The target is an HMA domain-containing protein from Eubacteriales, possibly a single domain of it.

Target sequence: MAGSMTTTFRVGGLQDDQGRKEIEHNLIQIDGVEEVRVSLEDGTVDVRYDPEVIRREYLERTLNSLGYSPYVR

Starting minibinder sequence: SREQLRRAVERNAEGLEEMLRAGIDPDDVLTNAQWSLDNVADYLRVADDAEKAEAKRDLIRIIAVIERAGGGDEGREADRREFLRRAREIVQ

All structures and effects described here come from computational prediction, and none has been confirmed by experiment.

Design 1 introduces Q4R in helix 1 of the starting binder and D38E in helix 2, where neither original residue has a steady target contact. The binder's predicted grip is essentially unchanged, and the starting sequence remains the working design. R4 only grazes target L66 and E38 finds no partner, so the longer side chains appear to add little.

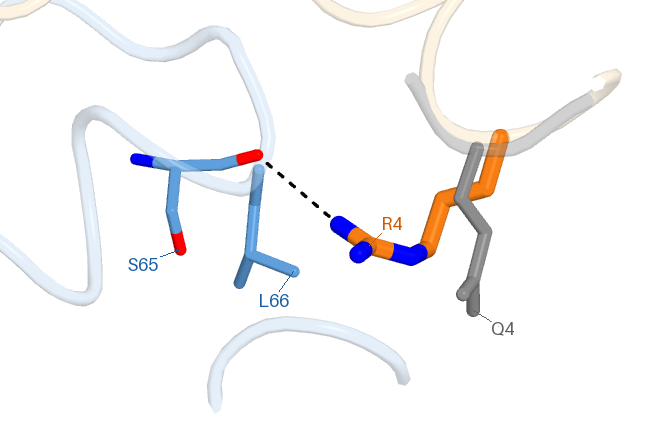
Q4R beside target S65 and L66, with the old side chain in gray, the new one in orange and target residues in blue. The close-ups each come from a single predicted structure, whose polar contacts are dashed; a bond that most other predictions lack is treated as absent in the text.

Design 2 combines N32S, W35E and N39Y in helix 2. Binder N32 hydrogen-bonds to target N64 and the P70 backbone and rests on S69. Binder W35 lies against target E60, R61 and N64, and binder N39 hydrogen-bonds to N64. The variant is predicted to be a poorer binder and is dropped. It has no reliable pose, plausibly because all three mutations disturb the contacts around target N64.

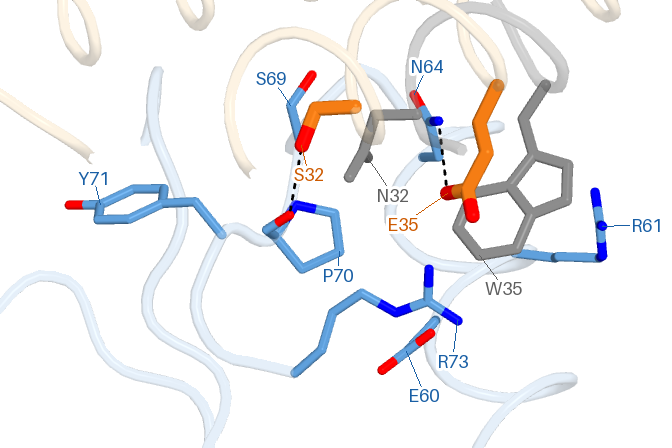
N32S and W35E with target E60, R61, N64, S69, P70, Y71 and R73.

Design 3 carries Q4R alone, replacing a glutamine with no stable hold on the target. The predicted result is no appreciable difference, and the working design stays. R4 brushes target E22 and L66, but forms no salt bridge with the glutamate.

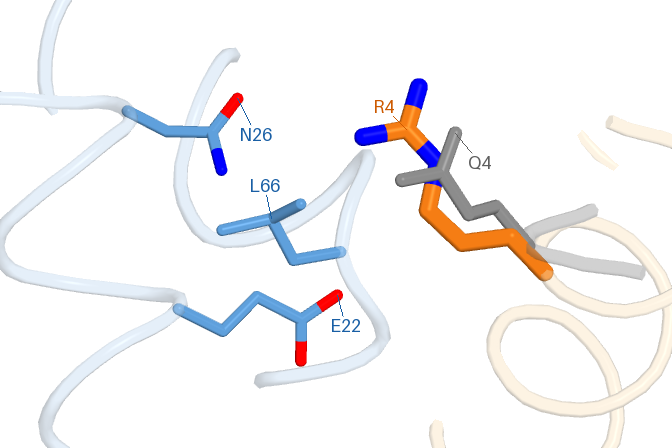
Q4R with target E22, N26 and L66.

Design 4 makes N32H, W35E and N39Q, again replacing the tryptophan and asparagines that gather around target N64. The mutations weaken predicted binding and are not kept. No dependable pose emerges. W35E, shared with design 2, puts a negative charge near target E60 in place of a broad aromatic surface. It is a likely contributor, although the asparagine mutations could matter as much.

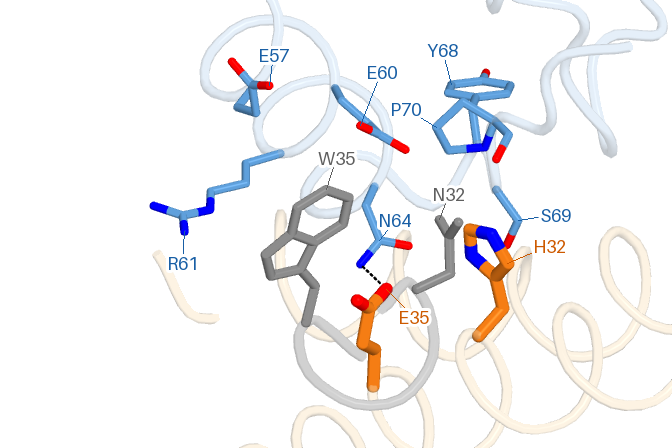
N32H and W35E with target E57, E60, R61, N64, Y68, S69 and P70.

Design 5 makes I24D in the loop between binder helices 1 and 2, where isoleucine packs against target Y71. The variant is predicted to outperform the working design by a wide margin and replaces it. D24 hydrogen-bonds to Y71, as a carboxylate can with a tyrosine hydroxyl, and the pose shifts. Binder Q4 now engages target S65 and L66, and binder R11 hydrogen-bonds to target Y68. Binder M19 leaves target S69, while binder N12 and the N32 backbone lose hydrogen bonds to target N64. The gain belongs to I24D, but may owe as much to this repositioning as to the new bond.

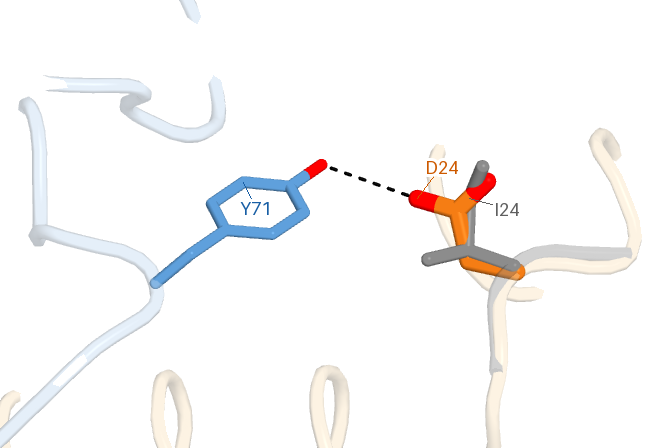
I24D and target Y71, with the old binder laid onto the new pose.

Design 6 pairs Q4V with N39R. Binder Q4 now hydrogen-bonds to target S65 and packs on L66, while binder N39 bonds to both the backbone and side chain of target N64. The predicted grip is greatly loosened, and the pair is discarded. The complex cannot be modelled with confidence. Valine has no side-chain hydrogen bonds to offer, and arginine may be too long for the place of N39.

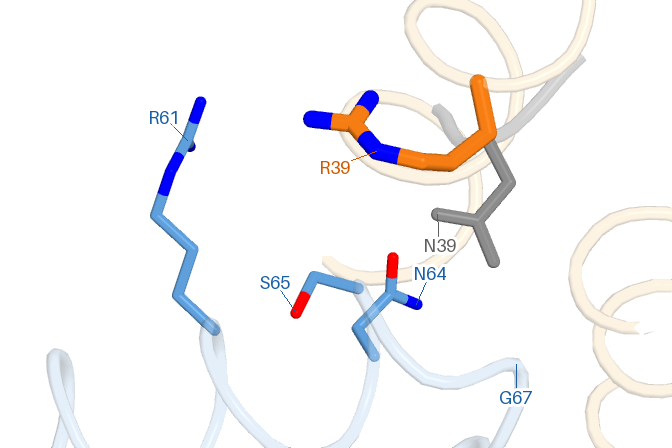
N39R with target R61, N64, S65 and G67.

Design 7 makes Q34E in helix 2, where the glutamine lies against target R73 and hydrogen-bonds to it through its own backbone. The variant is modelled as a weaker binder and is not retained. E34 has only marginal contact with R73, without the salt bridge that the opposite charges might suggest. The contacts do not reveal why the neutral amide sits better.

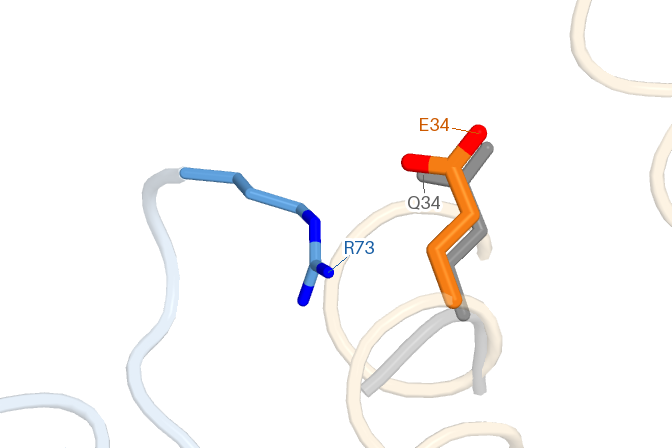
Q34E beside target R73.

Design 8 combines Q4R, E14A and D38E. Binder Q4 contacts target S65 and L66, binder E14 has no steady partner, and binder D38 forms a salt bridge with target R73. The prediction is much worse, so the working design stands. No trustworthy pose is found. Q4R and D38E were harmless in design 1, but the shifted pose gives both original residues contacts to lose. An effect of E14A cannot be excluded.

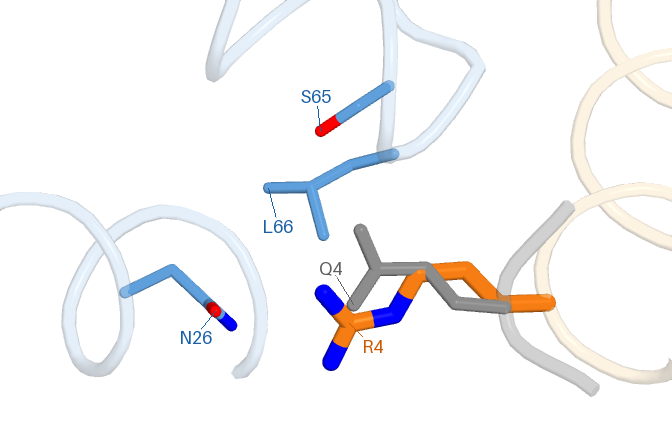
Q4R with target N26, S65 and L66.

Design 9 introduces Q4R, E18W and D38Y. Besides the Q4 contacts with target S65 and L66 and the D38 salt bridge to target R73, this affects binder E18, which grazes target Q15. The set lowers predicted binding and is left behind. R4 hydrogen-bonds to target N26, W18 skims G13 and Q15, and Y38 skims N64. Binder M19 gains packing on target G12, but binder T31, N32 and W35 lose contacts with target P70 and V72. The rings seem to offer little in return for the lost salt bridge and looser helix 2.

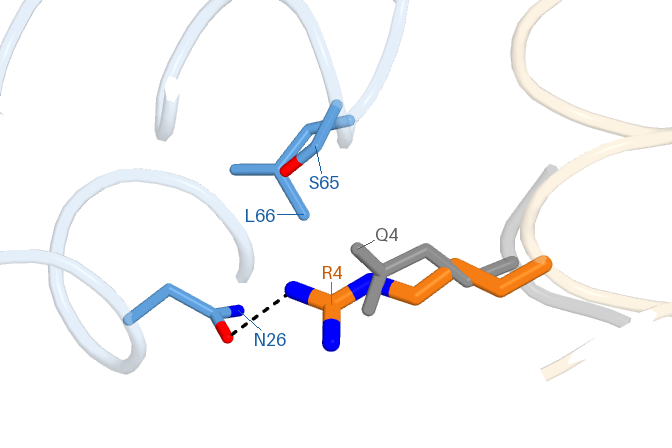
Q4R shown against target N26, S65 and L66.

Design 10 makes M19Y, D28S and N39D. Binder M19 in helix 1 and D28 in helix 2 both pack on target Y71, and binder N39 bonds to target N64. The working design is expected to remain by far the better binder and is kept. The variant lacks a credible pose. Aspartate cannot donate a hydrogen bond to the N64 backbone as asparagine can, and the other mutations may disturb the fit around Y71.

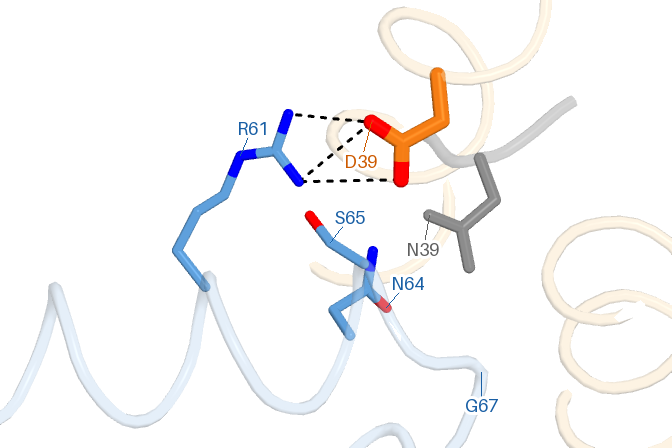
N39D with target R61, N64, S65 and G67.

Design 11 combines Q4R, M19A and A55L. Binder Q4 holds target S65 and L66, binder M19 rests on target Y71, and A55 in binder helix 3 has no steady target contact. The predicted grip tightens, and all three mutations enter the working design. R4 hydrogen-bonds to target N26, A19 barely reaches Y71, and L55 stays off the interface.

Elsewhere, binder E18 gains a hydrogen bond to target Q15, and binder D28 a salt bridge to target R10. Binder N32 trades packing on target S69 for a bond to its backbone, while binder W35 loses a bond to the target P70 backbone. The smaller residue at 19 may let its neighbours settle closer, though no mutation is isolated.

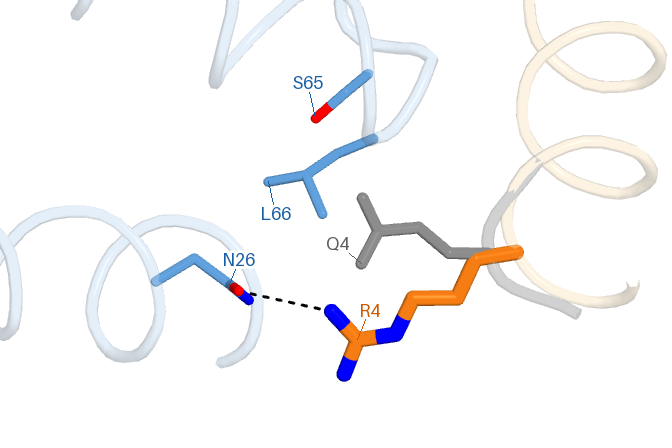
Q4R alongside target N26, S65 and L66.

Design 12 makes G15V, D24L and N39T. Binder G15 in helix 1 lightly touches target G13 and Y71, binder D24 now only grazes target R10 and Y71, and binder N39 bonds to target N64. The variant is computed to be a severely compromised binder and is set aside. V15 packs on target G12 and Y71, L24 packs on Y71, and T39 merely brushes N64 and S65. Binder A8 and N12 gain contacts, but the bond from E18 to target Q15 disappears, as do the D28 contacts with target R10 and Y71. The added packing apparently cannot replace the lost polar interactions.

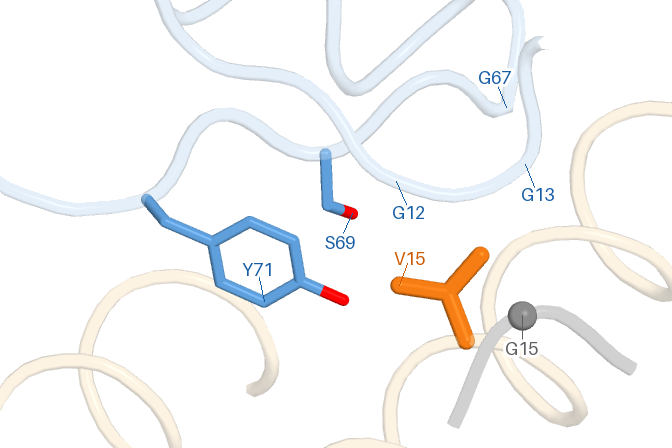
G15V with target G12, G13, G67, S69 and Y71.

Design 13 pairs G15S with K52L. The glycine lies just within reach of target G13 and Y71, and K52 in helix 3 makes no lasting target contact. The prediction is better, and this becomes the working design. S15 packs on target G12, while L52 has no steady partner. Binder R11 loses its hydrogen bond to target Y68, and binder W35 its packing on target S69. Serine may fill a small gap against the glycine-rich target loop, but leucine could also help by stabilizing the binder's fold.

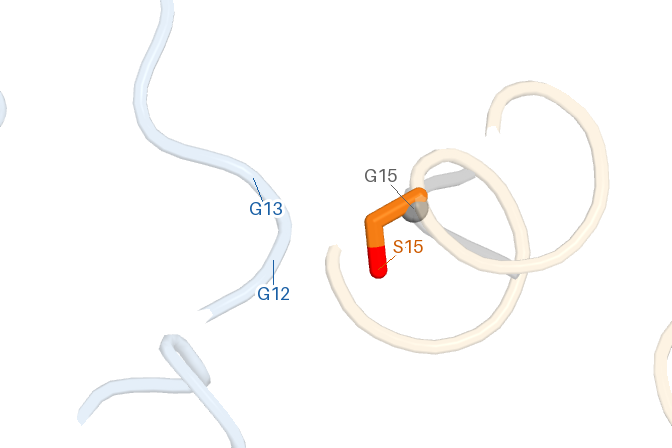
G15S with target G12 and G13.

Design 14 introduces R11K, E18K and N32D. Binder R11 in helix 1 forms a salt bridge with target E22, bonds to the L66 backbone and packs on G67 and Y68. Binder E18 bonds to target Q15, and binder N32 bonds to the target S69 and P70 backbones and rests on Y71. The mutations sharply weaken predicted binding and are not adopted. The pose is unresolved. Lysine keeps the charge of arginine without its branched array of donors, and aspartate lacks the amide donor, so backbone recognition may suffer at both sites.

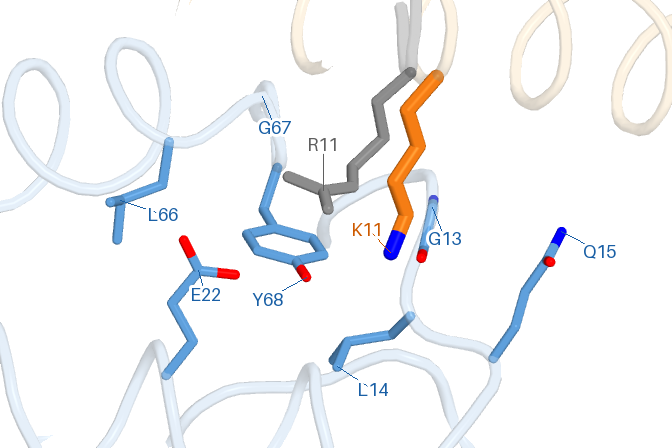
R11K with target G13, L14, Q15, E22, L66, G67 and Y68, the variant laid onto the earlier design's pose.

Design 15 combines N12E and E18K in helix 1. Binder N12 hydrogen-bonds to the target G67 backbone and to S69, and binder E18 to target Q15. The working design is predicted to bind far better than this variant and stays in place. No convincing pose is obtained. Glutamate may be too long and too charged for the N12 site, although the charge reversal at 18 could also be responsible.

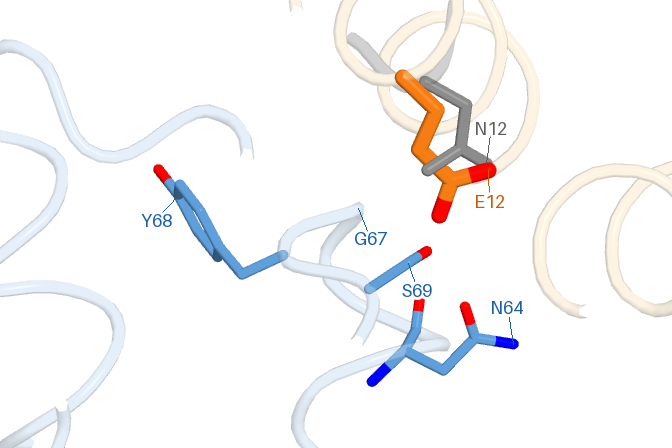
N12E with target N64, G67, Y68 and S69, the variant laid onto the earlier design's pose.

Design 16 makes E18Q, T31E and W35E. Binder E18 bonds to target Q15, and T31 in helix 2 packs along target Y71, V72 and R73. Binder W35 covers target E60, R61, N64 and P70, with its backbone bonded to N64. The predicted grip is much looser, and the mutations are dropped. The binder has no well-defined placement, probably because charged glutamates substitute poorly for residues that pack against the target.

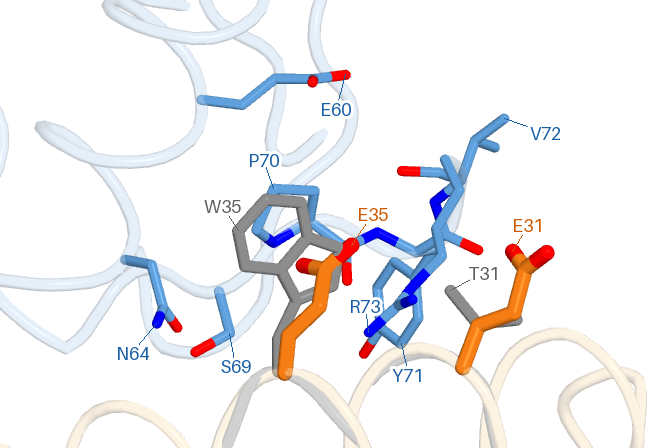
W35E and T31E with target E60, N64, S69, P70, Y71, V72 and R73, the variant laid onto the earlier design's pose.

Design 17 combines R4M, E18K and N32G. Binder R4 now only skims target N26, S65 and L66. Binder E18 bonds to target Q15, and binder N32 engages target S69, P70 and Y71. The variant is modelled as a far weaker binder and is not carried forward. M4 grazes S65 and L66, K18 packs on Q15 without a hydrogen bond, and G32 scarcely meets S69. Binder W35 gains contacts with S69 and P70, which seem insufficient to offset the lost hydrogen bonds. Glycine may also destabilize helix 2.

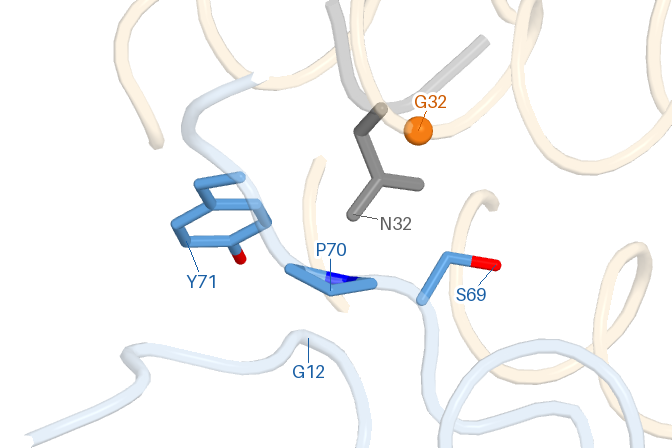
N32G with target G12, S69, P70 and Y71.

Design 18 makes A19M, restoring the starting residue, together with A22S. Binder A19 is in slight contact with target Y71, and binder A22 in helix 1 has no steady partner. The prediction is much worse, and both alanines stay. M19 packs on Y71 again, S22 finds no partner, and binder R11 and W35 regain earlier contacts. However, binder D28 loses its salt bridge to target R10, N12 its bond to target G67, and T31 its packing on target R73. This mirrors design 11 and suggests that bulk at 19 works against the salt bridge, though A22S may contribute.

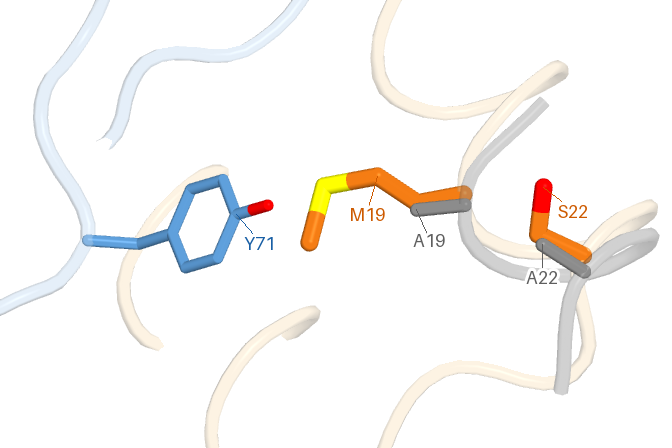
A19M and A22S with target Y71.

Design 19 pairs S15R with W35Q. Binder S15 sits against target G12, and binder W35 spans target E60, R61, N64 and P70. The pair greatly weakens predicted binding and is not kept. No pose can be assigned with confidence. Arginine may crowd the target loop, and glutamine, though uncharged, offers much less packing surface than tryptophan.

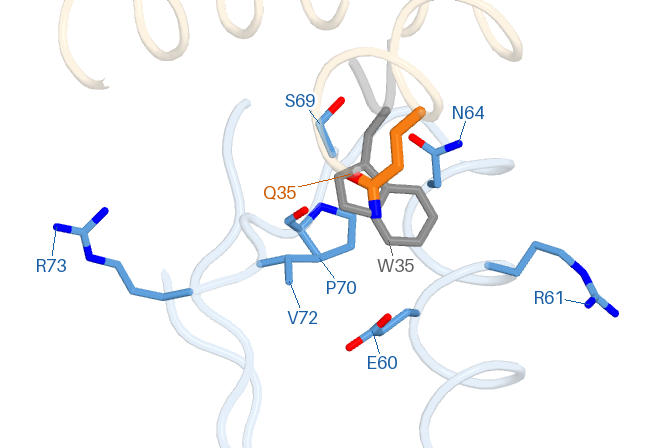
S15R and W35Q with target E60, R61, N64, S69, P70, V72 and R73.

The best overall is design 13, which carries Q4R, G15S, M19A, I24D, K52L and A55L. It has a confidently modelled interface and is predicted to bind far better than the starting design.

Final sequence: SRERLRRAVERNAESLEEALRAGDDPDDVLTNAQWSLDNVADYLRVADDAELAELKRDLIRIIAVIERAGGGDEGREADRREFLRRAREIVQ

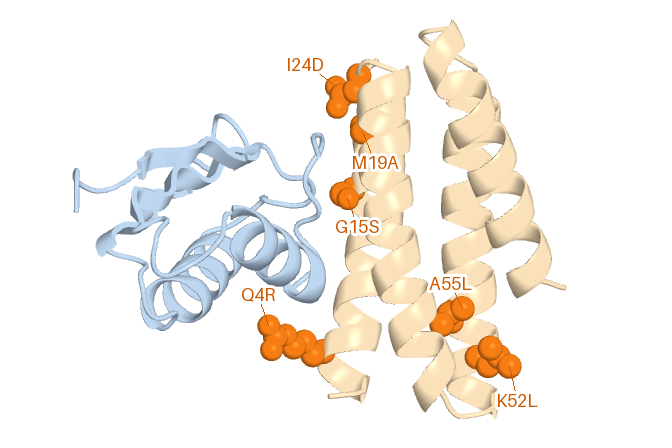
The final complex, with the target in pale blue, the binder in pale orange and side chains that differ from the start as orange spheres.

The predictions favor a binder whose first two helices follow the target from N64 to R73, with hydrogen-bond donors facing its exposed backbone. On helix 1, this means arginine at 11 for target E22 and the L66 backbone, and asparagine at 12 for G67 and S69. On helix 2, it means asparagine at 32 for the target S69 and P70 backbones and at 39 for N64. Packing comes from tryptophan at 35, across target E60, R61, N64 and P70, and threonine at 31, along Y71 to R73.

Around this core, the predictions favor acidic residues at binder 18 and 28, facing target Q15 and R10, and small ones at 15 and 19, near target G12 and Y71. Aspartate in place of isoleucine at 24 gives the only large predicted gain, although it ends up at the edge of the interface.

They disfavor glutamate at 34, and variants that replace W35 or the interface asparagines, put lysine at 11 or 18, or add bulk at 15 or 19. Only the effects at 24 and 34 are traced to single mutations, and the other preferences are inferred from combinations.